# A minibinder against the strand edge of a DUF971 protein

The binder covers an exposed β-strand edge, an adjoining nonpolar patch and the surrounding loops of a DUF971 domain-containing protein from an unclassified Acuticoccus. A strand edge offers backbone hydrogen bonds to a partner strand, whose side chains must then suit the surfaces on either side.

Target sequence: MSDFSWPAELRINADRNCLAVHYPDGTVEPLDAEYLRVFTPSAERTGHGGRRTVIGGKAKVRIDAVAPIGRYAVRISFDDGHSTGIYPLTSLHTLAAEHGANWAQYEAELAALGLDRDRPGSAPAPLNKTSAALSD

Starting 66-residue minibinder: PPPPDPDDTVILQFPERGAFIVSPRRVARRLARALRRGPAAARRLARRLRAEGVDVRVYDLDAPPQ

Predicted complex (target, then binder):
């Protein structure tokens, strides 16, 4: 298997709700703006002591801008004012590859925490996967 | 994603040439060709396109962030 192949280009669609990563071999990895936003590598999600935040209310978010950070990462700015997420290009690939599992966990956490993709709100992630059910 | 659209924004990376270009898809090939001649040529084309109302940005990859 080859090493990580660097993207040929990134594309933001006209509706600004998708960032697609295009590779030289013709492979395309689409990433929804919502997914990028709620899996932001910024401190908003990663927290202060290792306990991450589950972020809701971003179903309609749009990408405002993509700007370089060095030669190997991009900052992505969103129309909700969030502009602190720095995504290494390798992380975009990882997010695309792991989307199914990440999204399933995210939806389960929203439900457990009483959060919603359509309404603002955030909460610390549950302390463990076997934690007691949260009140709905 | 939907079929390619001339108004999609493309982000082209040229680490060896010190450039990162953000432009509508419809002009991206012209900018890439200008950049192969050098950064000054790409900046001149970008200025002309901006004067025509096209949203084009050229970034220096060696500049500090922000």
């Amino acid at each position: 298997m080859s090493d990580f192949s660097w993207p040929a280009e990134l594309r933001i669609n006209a509706d600004r709700n998708c960032l697609a990563v295009h590779y030289p071999d013709g492979t395309v990895e689409p990433l929804d703006a919502e997914y990028l936003r709620v899996f932001t590598p910024s401190a908003e999600r990663t927290g202060h002591g290792g306990r991450r935040t589950v972020i809701g209310g971003k179903a309609k978010v749009r990408i405002d801008a993509v700007a370089p950070i060095g030669r190997y990462a991009v900052r992505i700015s969103f129309d909700d004012g969030h502009s602190t997420g720095i995504y290494p290009l390798t992380s975009l690939h990882t997010l695309a590859a792991e989307h199914g599992a990440n999204w399933a966990q995210y939806e389960a956490e929203l439900a457990a925490l009483g959060l919603d993709r359509d309404r603002p709100g955030s909460a610390p992630a549950p302390l463990n996967k076997t934690s007691a059910a949260l009140s709905d | 994603p939907p079929p390619p659209d001339p108004d999609d924004t493309v982000i082209l990376q040229f680490p060896e040439r010190g450039a990162f270009i953000v432009s509508p898809r419809r002009v991206a090939r012209r900018l890439a060709r200008a950049l192969r001649r050098g950064p000054a040529a790409a900046r001149r084309l970008a200025r002309r396109l901006r004067a025509e109302g096209v949203d084009v940005r050229v970034y220096d990859l060696d500049a500090p962030p922000q």

The binder's first strand pairs with the target, T9 with target I12 and I11 with target L10. Binder F20, Y59 and L61 gather around target P68. All structures and binding effects described here are computed, and none has been measured. Each trial is compared with the parent, the best design up to that point.

## The nonpolar patch and the flanking loops

Trial 1 makes the substitution F20D in the binder's second strand, and it ranks far worse. The phenylalanine rests against target P68 and V74, whereas the aspartate variant cannot be placed reliably. A short, charged side chain probably covers this nonpolar patch poorly and is costly to remove from water.

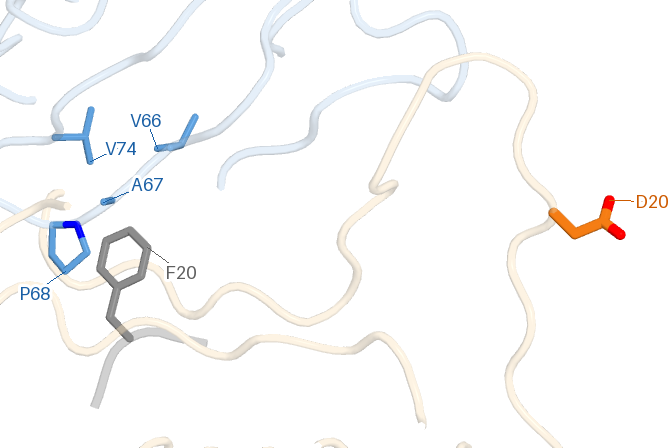
F20D overlaid on the parent's pose, with the old side chain gray, the new one orange, and target V66, A67, P68 and V74 blue. Each close-up shows one of several predicted models, with close polar atoms joined by dashes; the discussion ignores those that don't recur across predictions.

In trial 2, D62I in a binder loop, computed binding goes down. Aspartate forms a salt bridge with target R71, which isoleucine cannot do. That loss may contribute, although the variant's binding arrangement is uncertain.

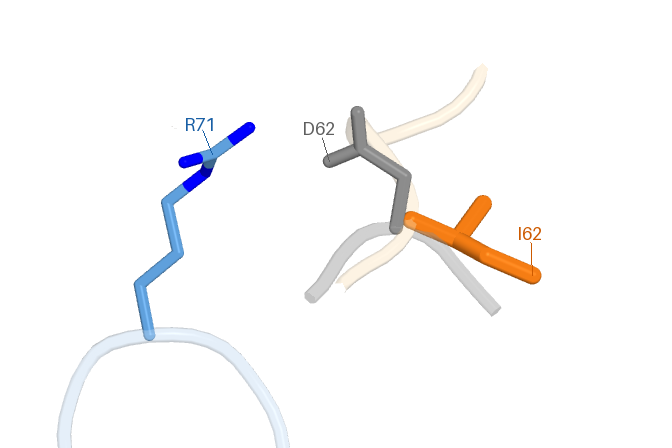
D62I overlaid on the parent's pose, beside target R71.

Trial 3 tries D8T in the loop before the first strand, and the ranking hardly moves. Aspartate lies against target N13 and hydrogen-bonds to the backbone of A14, while threonine only grazes that region. The hydrogen bond appears dispensable.

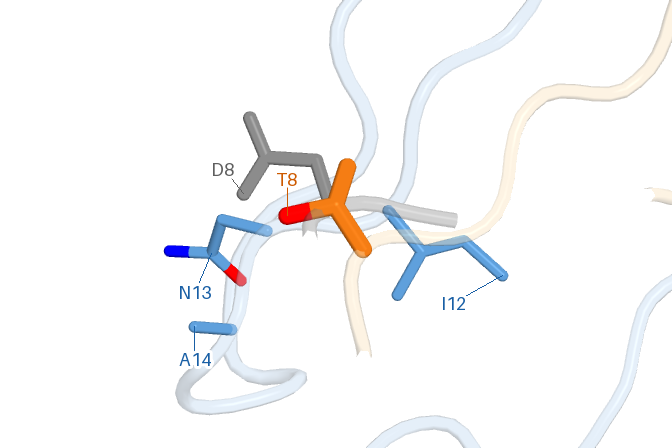
D8T beside target I12, N13 and A14.

Trial 4, G18I in the second strand, is computed to be strongly unfavorable. Glycine just brushes target R71, and with isoleucine no dependable complex emerges. A branched side chain might crowd the site or disfavor a backbone shape that glycine allows.

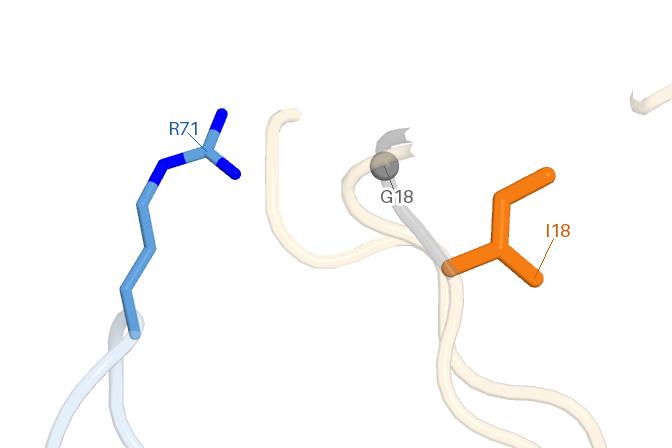
G18I overlaid on the parent's pose, near target R71.

Trial 5 combines D8T with Y59F and ranks about level with the parent. T8 touches target N13, and F59, in the third strand, stays against target P68. Binder Q13 gains a backbone hydrogen bond with target A8, and binder P15 meets target W6, yet these additions bring no clear predicted benefit.

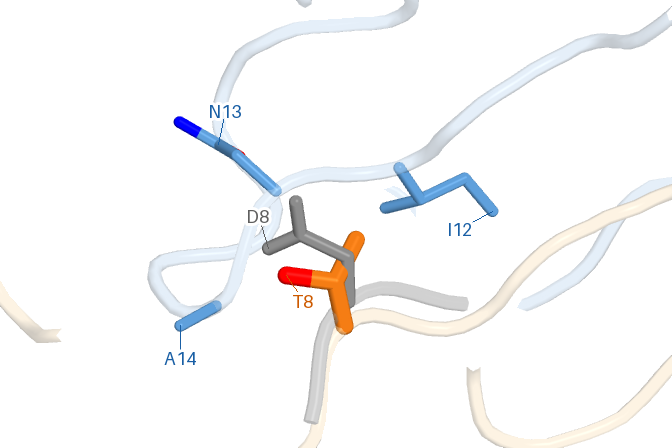
D8T, from the paired substitutions, with target I12, N13 and A14.

## The binder's sheet and the nonpolar face

With I11R in trial 6, the modelled interaction gets much weaker. Isoleucine nestles among target L10, I12 and V66, and the arginine variant has no trustworthy placement. Its length and charge are probably hard to accommodate among these nonpolar residues.

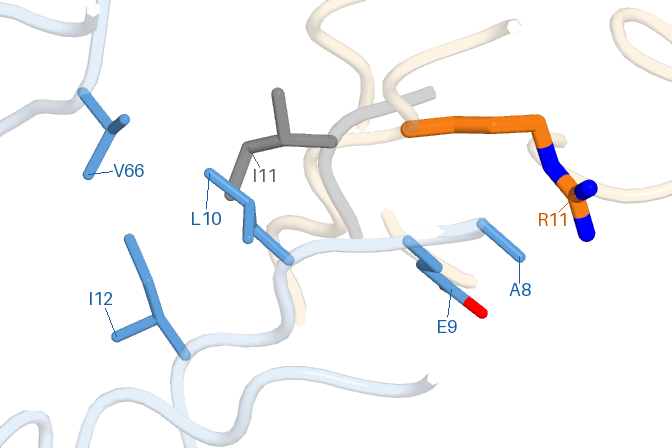
I11R with target A8, E9, L10, I12 and V66.

Trial 7 puts L61W in a binder loop and leaves computed binding about the same. Leucine contacts target P68, whereas tryptophan leans on target R71. Binder P15 and D62 lose their polar links to R71, and binder F20 loses target V74. The broad ring may compensate, so the salt bridge is not needed in every setting.

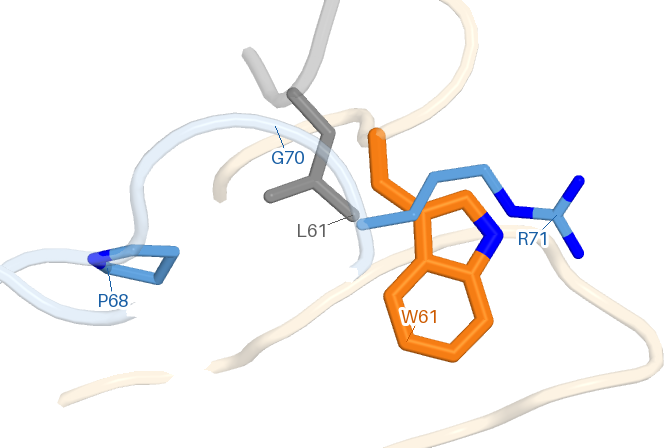
L61W with target P68, G70 and R71.

Trial 8, F20Y, ranks far worse. Only a hydroxyl is added to the ring that covers target P68 and V74, yet the complex is no longer predicted with confidence. Together with F20D, this suggests a snug site that tolerates polar groups poorly.

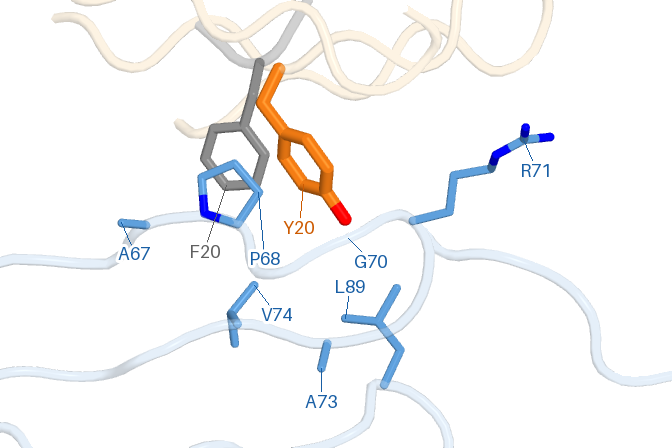
F20Y amid target residues including A67, P68, V74 and L89.

Y59F alone, in trial 9, is computed to be roughly neutral. The ring keeps its contact with target P68 and also reaches A67. A hydroxyl thus seems to matter little at binder position 59, in contrast to position 20. The starting design remains the parent.

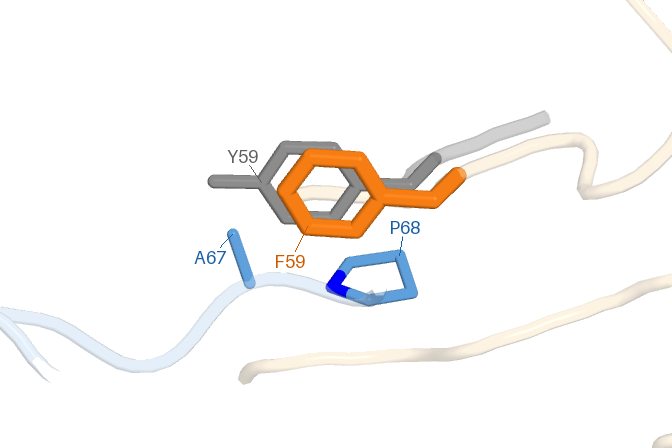
Y59F beside target A67 and P68.

## Along the paired strands

Trial 10 joins Q13E with L61N, and the modelled interaction gets weaker. In the parent, Q13 of the first strand skims target L10, R71 and L89, while L61 covers target P68. The variant gives no reliable contacts to compare, and the effects of the two substitutions cannot be separated.

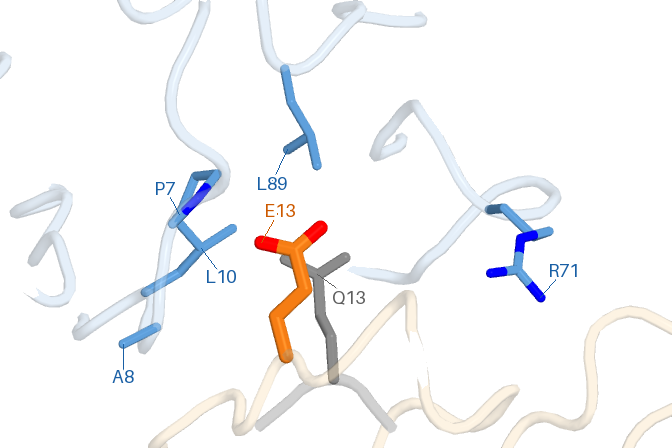
Q13E with target P7, A8, L10, R71 and L89.

In trial 11, Q13P, computed binding goes up, and the variant becomes the parent. Proline makes only glancing contact, now with target P7, A8 and E9. Elsewhere, binder P15 gains target W6 and binder Y59 gains target A67, while binder V10 loses target R11. Proline restricts the backbone, so it may help by positioning its neighbors.

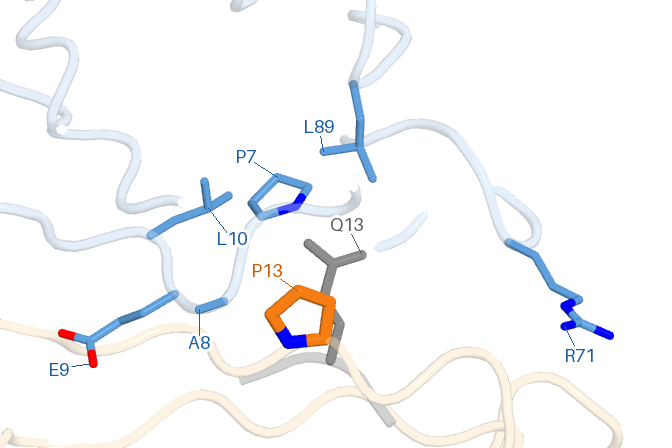
Q13P with target P7, A8, E9, L10, R71 and L89.

Trial 12 introduces T9Y, with no appreciable change in rank. The backbone hydrogen bond to target I12 persists, but the side chain shifts from I12 to target R16. The backbones of binder D5 and D7 also bond to R16, and binder V10 regains target R11. Position 9 seems permissive, and the parent keeps threonine.

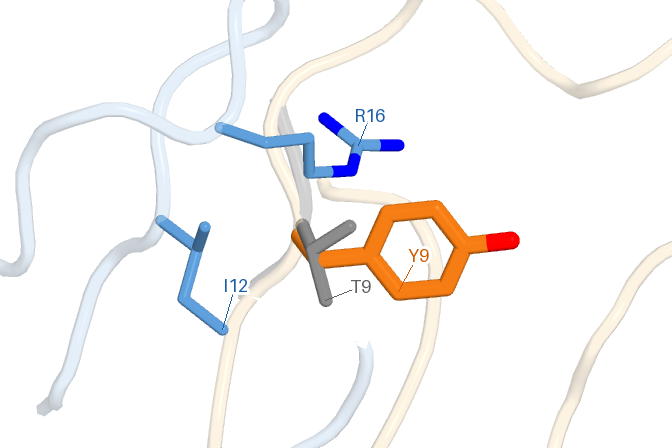
T9Y with target I12 and R16.

Trial 13 repeats I11R on the parent carrying P13, and it is again computed to be strongly unfavorable. Isoleucine still sits against target L10, I12 and V66, and arginine again leaves the docking unresolved. The apparent mismatch holds in both backgrounds.

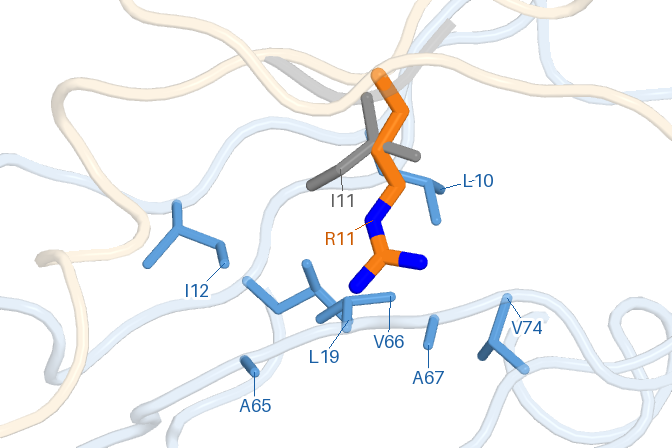
I11R overlaid on the parent's pose, with target residues including L10, I12 and V66.

Trial 14, L12R, is computed to be favorable and is carried forward. Leucine lies alongside target E9, and arginine preserves that contact while adding a salt bridge to it. Successive side chains on a strand point to opposite faces, which likely explains why arginine suits position 12 but not 11.

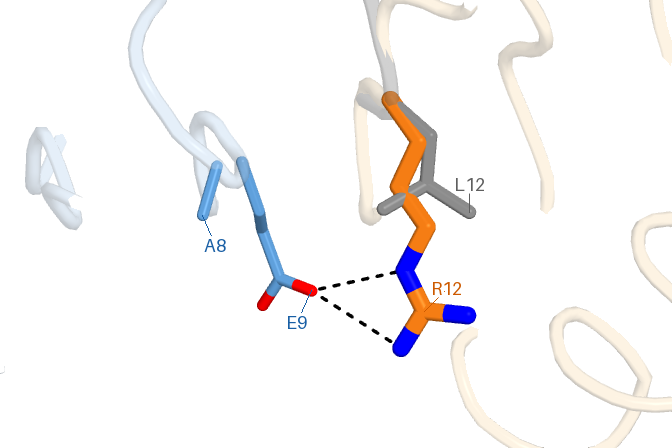
L12R beside target A8 and E9.

R12Y follows in trial 15 and ranks worse, so arginine stays. Tyrosine still touches target E9 but forms no salt bridge, and binder F20 trades target W6 for A67. Since leucine, tyrosine and arginine all reach E9, charge pairing is the likeliest source of arginine's advantage.

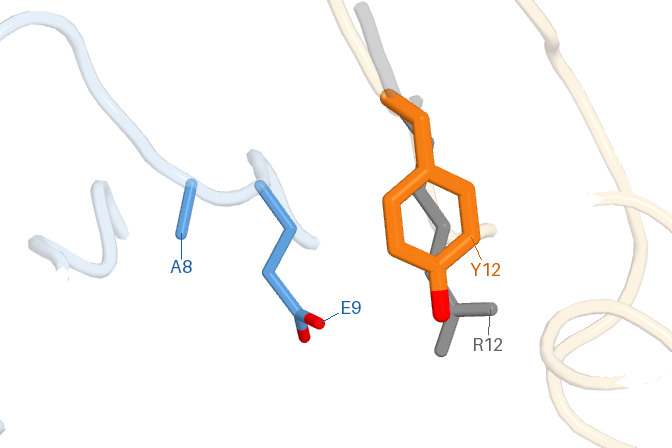
R12Y beside target A8 and E9.

## Around target V66

Trial 16 places V22E in the second strand, and computed binding goes down sharply. Valine makes only marginal contact with target V66, and the variant yields no convincing complex. So little contact does not explain the drop, though glutamate may disturb the binder's fold or bring charge too near the nonpolar patch.

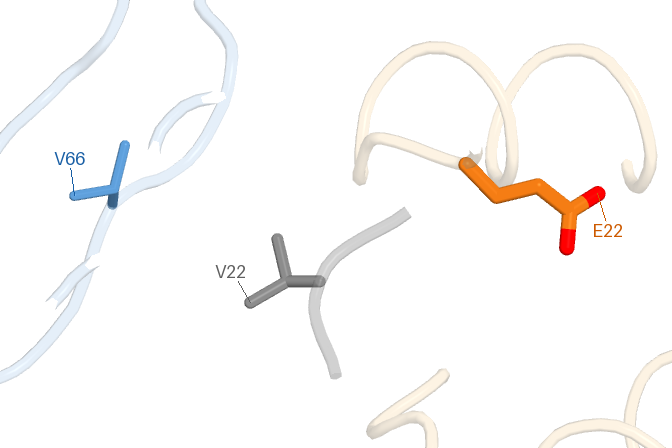
V22E overlaid on the parent's pose, near target V66.

Trial 17 combines D5E with I11N, and the modelled interaction gets stronger, so both are kept. Loop residue D5 grazes target A14, whereas E5 has no consistent partner. N11 retains the backbone pairing with target L10 and contact with L10 and V66, gives up I12, and adds a side-chain hydrogen bond to the L10 backbone. Binder R25 now touches target R11, while binder R12 comes near that same positive charge. The new hydrogen bond plausibly lets a compact, neutral amide fit where arginine does not, but neither substitution is tested alone, so neither can take the credit.

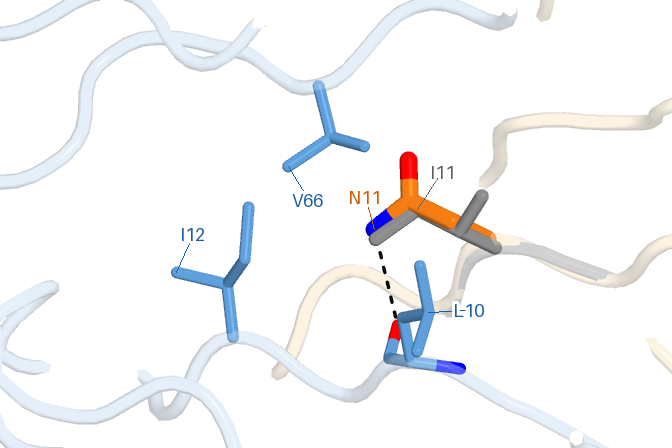
I11N with target L10, I12 and V66.

## The interface as a whole

The best design carries D5E, I11N, L12R and Q13P. It ranks far better than the start, and its interface is predicted with confidence.

Final sequence: PPPPEPDDTVNRPFPERGAFIVSPRRVARRLARALRRGPAAARRLARRLRAEGVDVRVYDLDAPPQ

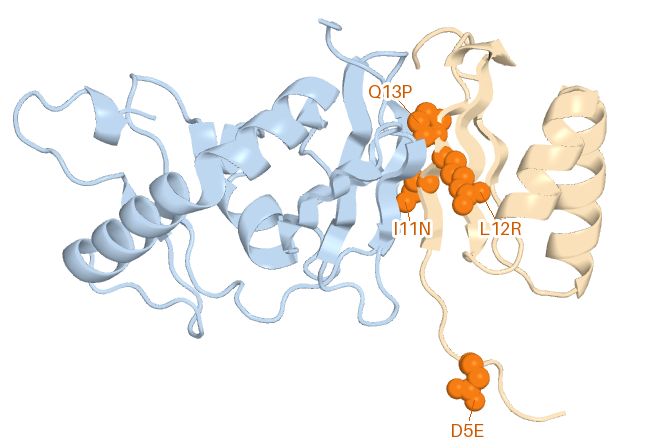
The final complex, with the target pale blue, the binder pale orange, and side chains that differ from the start as orange spheres.

The predictions favor a binder strand whose positions 9 and 11 pair with target I12 and L10. Position 11 suits a compact, uncharged side chain: isoleucine or, better when accompanied by E5, asparagine. Position 12 favors arginine facing target E9, and position 13 favors proline, which lies against target W6 in the final model.

Beside the strand, the predictions favor phenylalanine at binder position 20 over target P68 and V74, and aspartate at 62 near target R71. Tyrosine and phenylalanine serve equally at 59, and positions 8, 9 and 61 allow some side-chain variation. The changes predicted to be worth avoiding are arginine at 11, aspartate or even tyrosine at 20, and the replacement of G18 with a bulky branch, V22 with an acid, or D62 with a nonpolar residue.